# Reading an antibody interface, replacement by replacement

The target was a LAGLIDADG homing endonuclease domain-containing protein from Candidatus Hadarchaeia.

Target sequence (residues unprefixed): MTINNNKSEFNMGWVVGFIESKGVFTTNTIKFSRKTKSGLKKYRYRNPVFYLVSGDRSALEIIRDLLGMGKIDRHGLVFHLGIRRKDECLHLVDFLEGKLRSVHRIQQFAAWRKRVLEWKSRARGEGVEQGSELAPGSS

Starting antibody Fv (heavy chain H:, light chain L:, each numbered sequentially): VH: QVQLVQSGAEVKKPGASVKVSCKAFGYTFTGNFIHWVRQAPGQGLEWVGWINPGLDETKYAQKFQGRVTMTRDTSISTAYMELSRLRSDDTAVYYCARMVRLGNYYVFDVWGQGTMVTVSS VL: DIQMTQSPSSVSASVGDRVTIACRASQDIDDTLNWYQQRPGKAPQLLIYAADSLHSGVPSRFSGSGSGTDFTLTINSLQPEDFATYYCQQTFTRLPTFGGGTKLEIK

Predicted starting complex, target first:
């Protein structure tokens, strides 16, 4: 199922338009426990995530296939196409750079982009103890 | 029936370039990424890169940055991989493979027959 | 990039044997691991995806297990057609990488 003629420009415009209209730039909290020298410690990460919300699963499937990333889940009466992995979020930053048009969406993306880039620069296993502000989760 | 058919074997001298084609049949070409994977004689599989024909995007393994270019022609459902400044250790079979989704997982479900590229003086 | 390490690099076994092949990822890849079989002179073919799910048409003597960083492919009761090279592949990232391969040879 492929959108047709004048292909990459049409596909790009359609995907970006859908993202600008329906996209949600947010965070997800991930919790885990790890044994340390001082005992069991609990950690909390707030990782950037992105999702598209629609009652139309087929539209989300087209977007997912065009982007080559993301996972579709049912949430009640609607569907979410979620982009949650670090490398996927980094790709989305690169993909959307310079392409959003509304001031509000540009500002939302800029804030979210900053969080994704901070996540990129953290070493694996670097978490913060429970109660810290946004911390990345990688593996 | 889904099929990827590659161009024929190539013999090149060091310093030359090679362009391998991969023609897709039996599915909507712009609906799936095409990956390129090579295999030197007696060696394992080495990922070279992918092209997204739907958005005309590419990504290359760092080892090949600056020497590989992947393109496509959607009017004939064909992907191309061009490798420049060839050297003897580029001698390998070059495969194209279609990436599809099974559930929420990505797999290479169909592979081309392979294109032998021999680089020798 | 995520490095995939397979062991052993080769195995000698007889028809009817049980063989286990290991694959280790350099970081947690959840269950996004595929196994491919490559017979001599042929392109690879998908055997297992999602660490433990058999692809359509794959005999039940093949099984996969693991998650995180450690994965195994098991072949129960080897058949003559199973003598091939096996590769693991991660698809956790958009830069999929393969293990070095395990060649299964007749003893």
């Amino acid at each position: 199922m492929t959108i047709n003629n004048n292909k990459s420009e049409f596909n790009m415009g359609w995907v970006v338009g859908f993202i600008e209209s329906k996209g949600v730039f947010t965070t997800n909290t991930i919790k885990f426990s790890r044994k340390t020298k001082s005992g069991l410690k609990k950690y909390r990460y707030r990782n950037p995530v992105f999702y598209l919300v629609s009652g139309d699963r087929s539209a989300l499937e087209i977007i997912r296939d065009l982007l080559g990333m993301g996972k579709i889940d049912r949430h009640g009466l609607v569907f979410h196409l979620g982009i949650r992995r670090k490398d996927e979020c980094l790709h989305l930053v690169d993909f959307l750079e310079g392409k959003l048009r509304s001031v509000h969406r540009i500002q939302q993306f800029a804030a979210w982009r900053k969080r994704v880039l901070e996540w990129k620069s953290r070493a694996r296993g670097e978490g913060v103890e429970q109660g810290s502000e946004l911390a990345p989760g990688s593996s | 029936q889904v099929q990827l058919v590659q161009s024929g074997a190539e013999v090149k001298k060091p310093g030359a370039s090679v362009k391998v084609s991969c023609k897709a049949f039996g599915y909507t070409f712009t609906g799936n990424f095409i990956h390129w994977v090579r295999q030197a004689p007696g060696q394992g599989l080495e990922w070279v890169g992918w092209i997204n024909p739907g958005l005309d995007e590419t990504k290359y393994a760092q080892k090949f940055q600056g020497r590989v270019t992947m393109t496509r022609d959607t009017s004939i459902s064909t992907a191309y991989m061009e490798l420049s400044r060839l050297r003897s250790d580029d001698t390998a079979v070059y495969y194209c493979a279609r990436m599809v989704r099974l559930g929420n997982y990505y797999v290479f479900d169909v592979w081309g027959q392979g294109t032998m590229v021999t680089v020798s003086s | 990039d995520i490095q995939m390490t397979q062991s052993p690099s080769s195995v000698s076994a007889s028809v009817g044997d049980r063989v286990t092949i290991a694959c280790r990822a350099s970081q947690d890849i959840d269950d996004t691991l595929n196994w491919y079989q490559q017979r001599p002179g042929k392109a690879p073919q998908l055997l297992i995806y999602a660490a433990d799910s058999l692809h359509s048409g794959v005999p039940s003597r093949f099984s996969g297990s693991g998650s995180g960083t450690d994965f195994t492919l098991t072949i129960n009761s080897l058949q003559p057609e199973d003598f091939a090279t096996y590769y693991c592949q991660q698809t956790f990232t958009r830069l999929p990488t393969f293990g070095g391969g395990t060649k299964l040879e007749i003893k």

Every structure and every effect on binding was computed rather than measured.

## 1. Mutant H:E57K

With H:E57K, the binder was predicted to hold the target less firmly. In CDR-H2, H:Glu57 had hydrogen-bonded to His91. Lysine lost that bond and put a positive charge near Lys99, a plausible source of repulsion. The binder also shifted, and the template was kept.

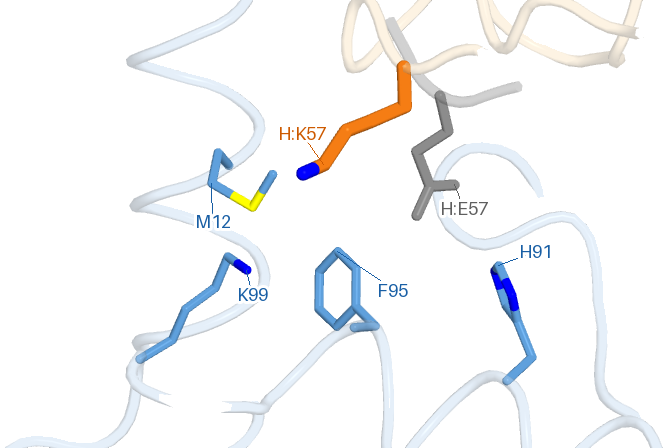
H:E57K is shown with the old side chain gray, the new one orange, and target residues, including His91 and Lys99, blue. The close-ups each come from a single predicted structure, whose polar contacts are dashed; the text counts only contacts that most of the models share.

## 2. Mutant H:Y106F

H:Y106F was likely a setback. The CDR-H3 tyrosine had hydrogen-bonded to the backbone of Gly68 and Met69, whereas phenylalanine, lacking the hydroxyl, only rested against them. A wholly nonpolar ring may have suited this polar backbone poorly, despite a new salt bridge from H:Arg101 to Asp65. The replacement was dropped.

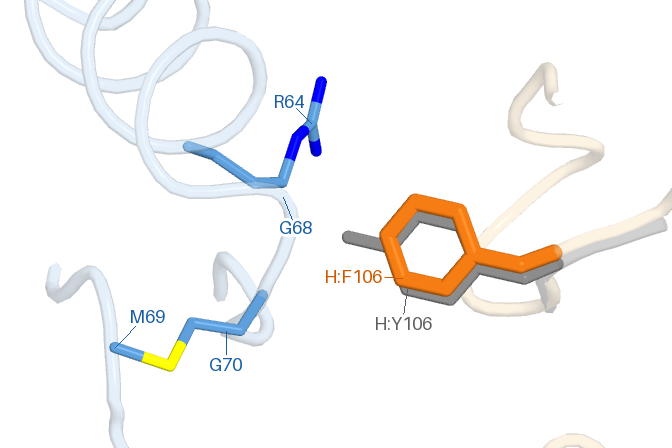
H:Y106F is shown with target residues Gly68 and Met69.

## 3. Mutant H:G54S, H:N104L

Once H:G54S and H:N104L were made, the modelled binder gripped far more loosely than the template, which was retained. The backbone of H:Gly54 in CDR-H2 had hydrogen-bonded to Asn11, while H:Asn104 in CDR-H3 lay against Lys71. The mutant could not be placed reliably, and neither replacement could be blamed alone.

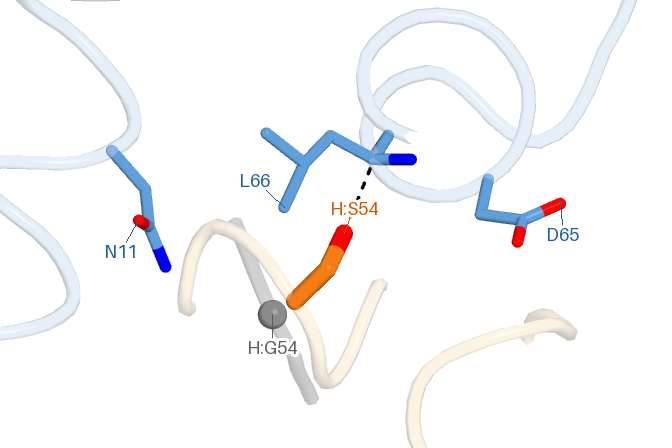
H:G54S is shown with target residues Asn11, Asp65 and Leu66.

## 4. Mutant H:N52Y

H:N52Y was predicted to impair binding severely and was discarded. H:Asn52 in CDR-H2 had hydrogen-bonded to the Leu66 backbone. No trustworthy arrangement emerged with tyrosine, whose bulky ring probably could not fit where a short amide had reached the main chain.

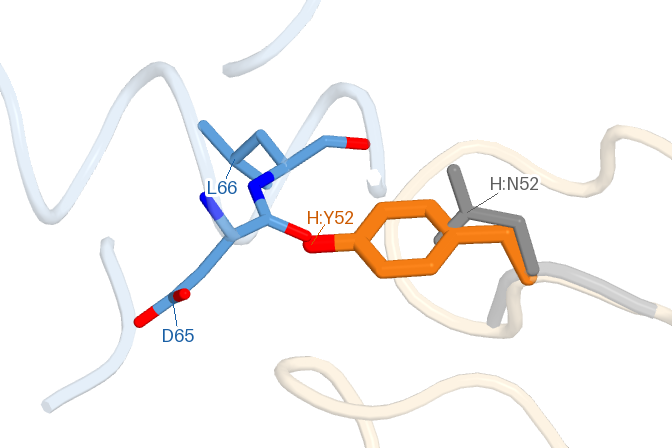
H:N52Y is laid onto the template's pose beside target residues Asp65 and Leu66.

## 5. Mutant H:T28L, L:R94V

The computed grip of the H:T28L, L:R94V mutant loosened sharply, and its position became uncertain. H:Thr28 in CDR-H1 had made no lasting contact. L:Arg94 in CDR-L3, however, had packed against Met69 and His91 and hydrogen-bonded to Asp87, His91 and the backbone of Leu67 and Gly68. Valine's short, nonpolar side chain was therefore the likelier cause, although it was not tested alone. The template stood.

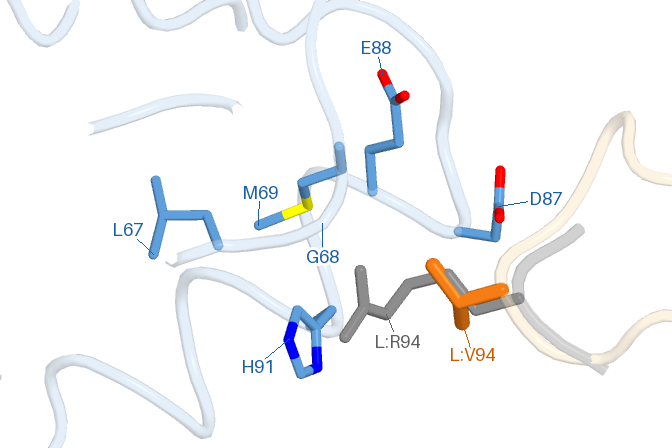
L:R94V is shown with target residues Leu67, Gly68, Asp87 and His91.

## 6. Mutant L:F92E, L:T93K

With L:F92E and L:T93K in CDR-L3, binding was expected to decrease relative to the template. L:Phe92 had leaned on Arg85, which glutamate only grazed despite its opposite charge. L:Thr93 had touched Asp87; lysine instead reached Gly68 and Met69 and formed a salt bridge with Glu88. Neighbouring L:Arg94 lost its hydrogen bonds to Gly68 and Asp87, perhaps outweighing that gain. Neither replacement was kept.

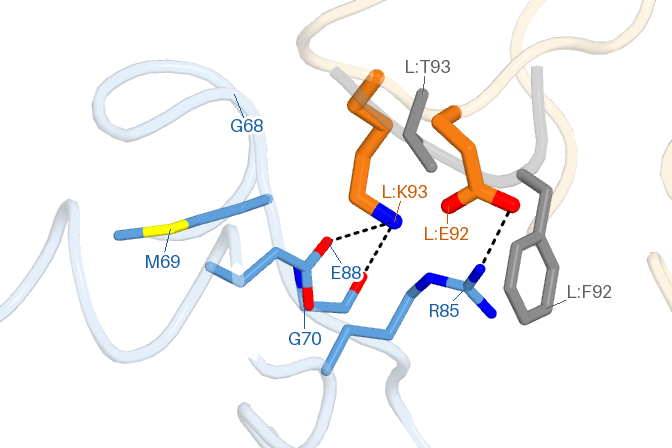
L:F92E and L:T93K are shown near target residues Arg85 and Glu88, with the old binder laid onto the new pose.

## 7. Mutant H:G31R, H:N104D, L:F92Y

With H:G31R, H:N104D and L:F92Y, the binder was predicted to hold the target more firmly. H:Arg31 in CDR-H1 only brushed Asp65, as glycine had. H:Asp104 stayed against Lys71 and added a salt bridge, which neutral asparagine could not make. L:Tyr92 preserved the packing on Arg85 and gained a hydrogen bond to it through its own backbone. Either new bond may have helped, and all three replacements entered the template.

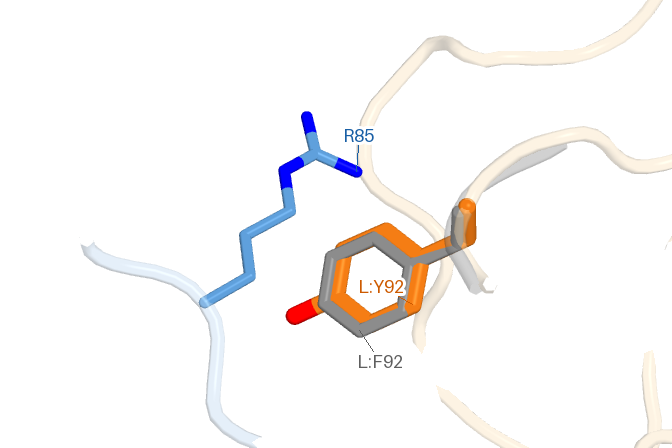
L:F92Y is shown with target residue Arg85.

## 8. Mutant H:N52I, L:R94V

Pairing H:N52I with L:R94V was likely a major setback, and both were rejected. H:Asn52 and L:Arg94 had hydrogen-bonded to the target backbone from Leu66 to Gly68, something hydrocarbon side chains cannot do. That loss might explain why no dependable complex emerged.

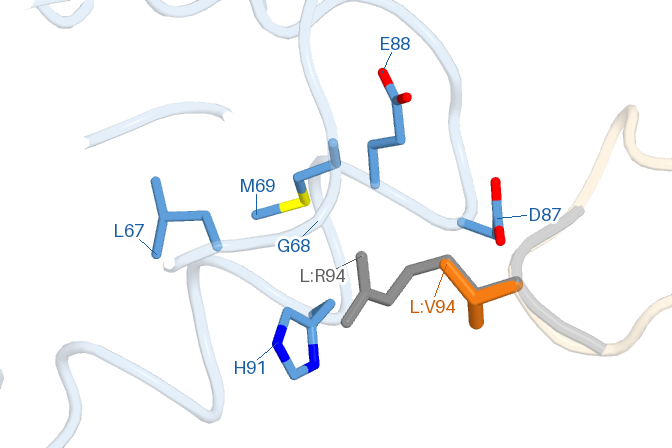
L:R94V is laid onto the template's pose near target residues Leu67, Gly68 and His91.

## 9. Mutant H:F33Q, H:W50S, H:D56Y

Once H:F33Q, H:W50S and H:D56Y were made, the predicted grip was much looser, so the template stayed. H:Phe33 in CDR-H1 had covered Leu67 and Gly68. In CDR-H2, H:Trp50 had only skimmed His91, as H:Asp56 had Asn5 and Ser8. The mutant had no reliable placement; removing the rings of H:Phe33 and H:Trp50 may have disturbed both packing and loop support.

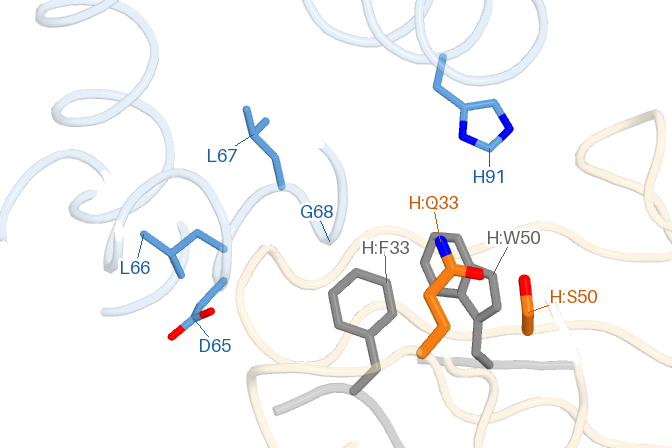
H:F33Q and H:W50S are shown with target residues Leu67, Gly68 and His91.

## 10. Mutant H:Y106N

H:Y106N improved predicted binding and joined the template. Tyrosine's remaining hydrogen bond, to the Met69 backbone, disappeared, and asparagine scarcely reached Gly68. Elsewhere, H:Arg31 settled against Ile62 and Asp65, while H:Arg101 packed against Met69 and escaped the like charge of Arg64, although L:Tyr92 eased off Arg85. Given the phenylalanine result, a smaller polar residue perhaps let neighbours settle without pressing a nonpolar ring against backbone.

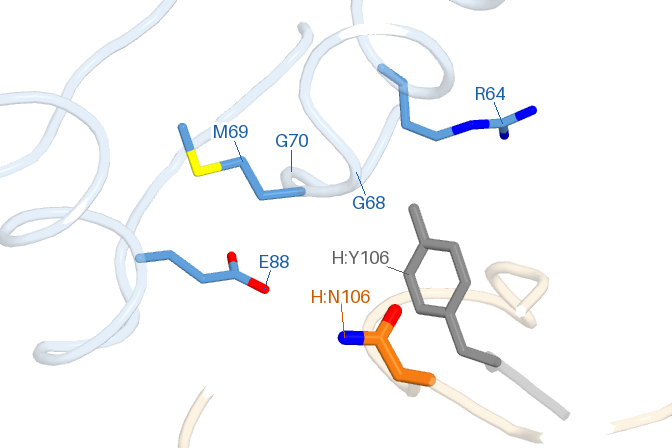
H:Y106N is shown with target residues Arg64, Gly68 and Met69.

## 11. Mutant H:L55D, L:Y92D

The modelled grip of the H:L55D, L:Y92D mutant loosened greatly, leaving no credible arrangement. H:Leu55 in CDR-H2 had nestled among Asn11, Met12, Leu66 and Phe95, whereas L:Tyr92 had only grazed Arg85 and Asp87. Burying a charge in leucine's largely hydrophobic patch was probably costly, though the effects were not separated. Both replacements were dropped.

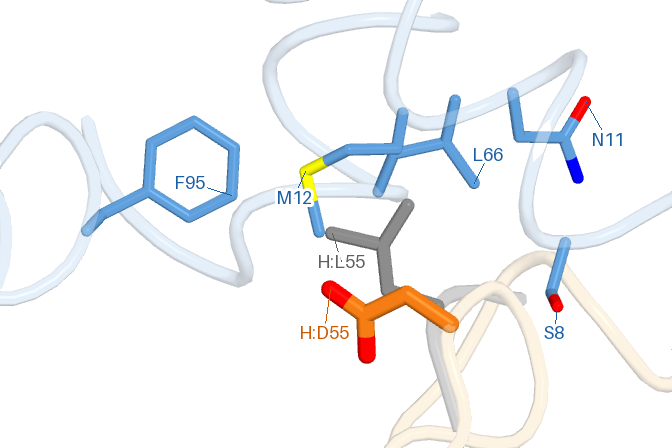
H:L55D is laid onto the template's pose among target residues Met12, Leu66 and Phe95.

## 12. Mutant H:G54H, L:D30E

With H:G54H and L:D30E, binding was expected to fall far below that of the template, which was kept. H:Gly54 had bonded to Asn11, and L:Asp30 in CDR-L1 had formed a salt bridge with Arg124. The mutant's placement was unresolved. Since glutamate preserved the charge and the earlier H:G54S mutant also fared badly, suspicion fell on losing glycine, which permits tight turns and close approach.

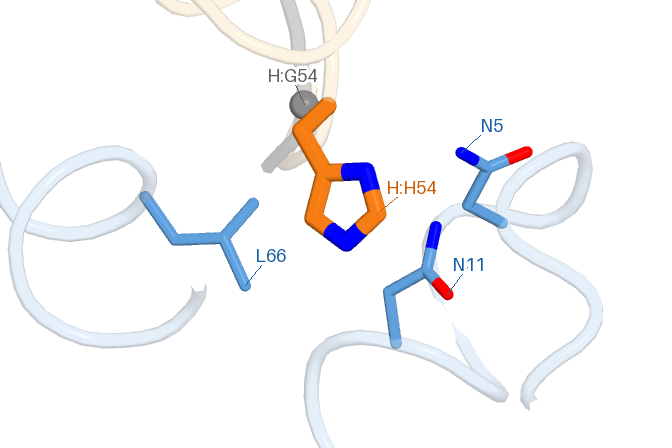
H:G54H is shown with target residues Asn5, Asn11 and Leu66.

## 13. Mutant H:G103K, L:Y92F

With H:G103K and L:Y92F, the modelled binder held the target more firmly. H:Gly103 in CDR-H3 had brushed Gly70 and Lys71, but lysine found no steady partner. Where tyrosine had made only glancing contact, the restored L:Phe92 packed against Lys86, Asp87 and Leu90, and its backbone hydrogen-bonded to His91. H:Lys59 gained a salt bridge to Asp94, and H:Asp104 left the like charge of Glu88. A broader reseating may explain the gain, and both replacements were carried forward.

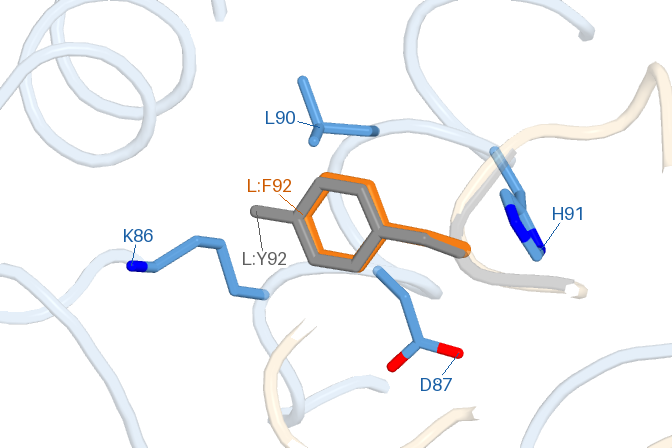
L:Y92F is shown with target residues Lys86, Asp87, Leu90 and His91, with the old binder laid onto the new pose.

## 14. Mutant L:L95P

L:L95P was likely a large setback and was not adopted. Neither residue at this CDR-L3 position touched the target steadily, yet the binder shifted. H:Lys59 lost Asp94, and framework residues H:Asp73 and H:Thr74 lost hydrogen bonds to Asn4, while CDR-L3 regained some earlier contacts. Proline restricts the backbone and may have reshaped the loop.

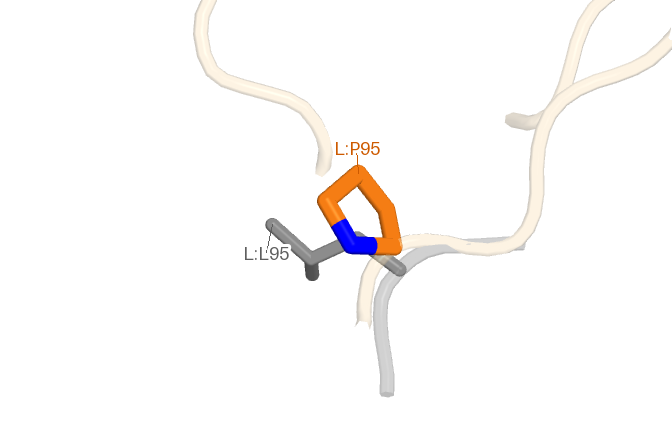
L:L95P is shown with the old binder laid onto the new pose and no target residue near enough to draw.

## 15. Mutant H:R31G, H:F33L, H:Y105L

Once H:R31G, H:F33L and H:Y105L were made, the binder was predicted to grip more loosely. Glycine gave up H:Arg31's packing on Ile62 and salt bridge with Asp65, and H:Leu33 lost the ring's contact with Leu67. In CDR-H3, H:Leu105 lay against Arg85 as tyrosine had. The CDR-H1 losses plausibly outweighed a new salt bridge from L:Asp31 to Arg85. The template remained.

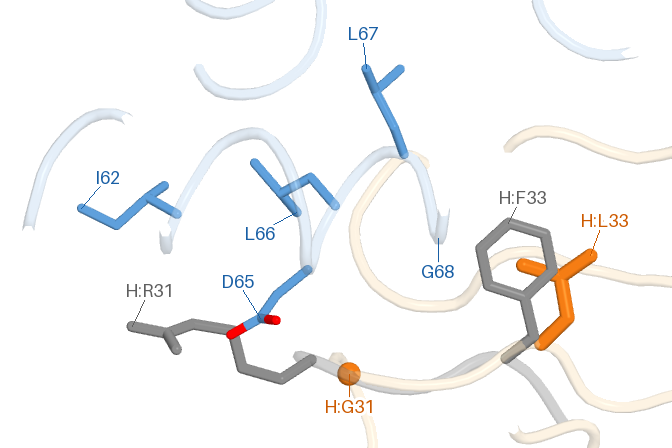
H:R31G and H:F33L are shown with target residues Ile62, Asp65 and Leu67.

## 16. Mutant H:T30V, L:T32R, L:R94G

Together, H:T30V, L:T32R and L:R94G greatly impaired predicted binding and were rejected. H:Val30 in CDR-H1 grazed Leu66 just as threonine had. In CDR-L1, L:Thr32 had rested on Asp87, but arginine pressed against the similarly charged Arg85. L:Arg94, which by then packed against His91, Asp94 and Phe95 and salt-bridged Asp94, gave way to a glycine with only a backbone hydrogen bond to His91. Repulsion and lost packing probably both contributed.

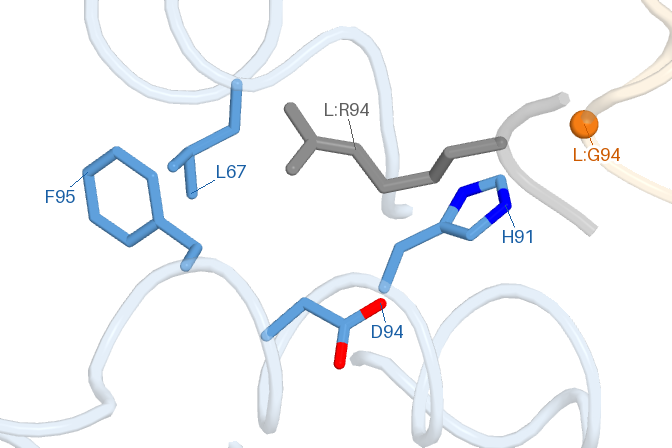
L:R94G is shown with target residues His91, Asp94 and Phe95.

## The final design and what the target favored

The best design, predicted to bind far better than the start, carried H:G31R, H:G103K, H:N104D and H:Y106N.

Final sequence: VH: QVQLVQSGAEVKKPGASVKVSCKAFGYTFTRNFIHWVRQAPGQGLEWVGWINPGLDETKYAQKFQGRVTMTRDTSISTAYMELSRLRSDDTAVYYCARMVRLKDYNVFDVWGQGTMVTVSS VL: DIQMTQSPSSVSASVGDRVTIACRASQDIDDTLNWYQQRPGKAPQLLIYAADSLHSGVPSRFSGSGSGTDFTLTINSLQPEDFATYYCQQTFTRLPTFGGGTKLEIK

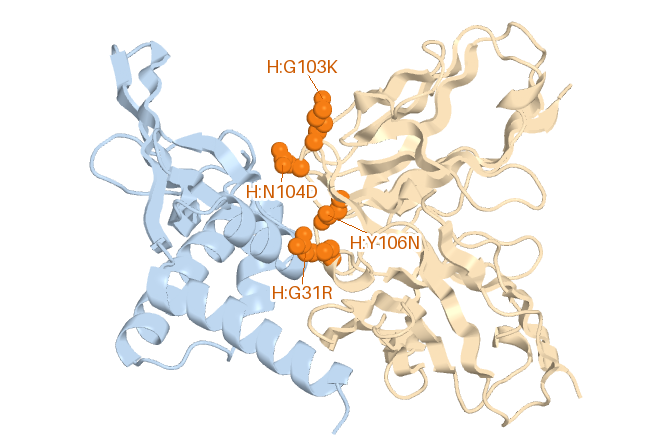
The final complex is shown with the target pale blue, the binder pale orange, and side chains differing from the start as orange spheres.

The predictions favored hydrophobic side chains at H:Leu55, against Met12, Leu66 and Phe95, at H:Phe33, against Leu67, and at L:Phe92, against Leu90. They favored compact residues at H:Asn52 and H:Gly54, which hydrogen-bonded to Leu66 and Asn11, and the small, polar H:Asn106 over either aromatic residue tried. Around these, the preferred design matched charges: H:Arg31 with Asp65, H:Lys59 and L:Arg94 with Asp94, H:Arg101 with Glu88, H:Asp104 beside Lys71, and L:Asp28 and L:Asp30 with Arg124.

The predictions disfavored lysine at H:57, a bulky ring at H:52 and proline at L:95. Less certainly, because the replacements came in combinations, they disfavored acidic residues at H:55 or L:92, a side chain at H:54, arginine at L:32 and shortening L:Arg94.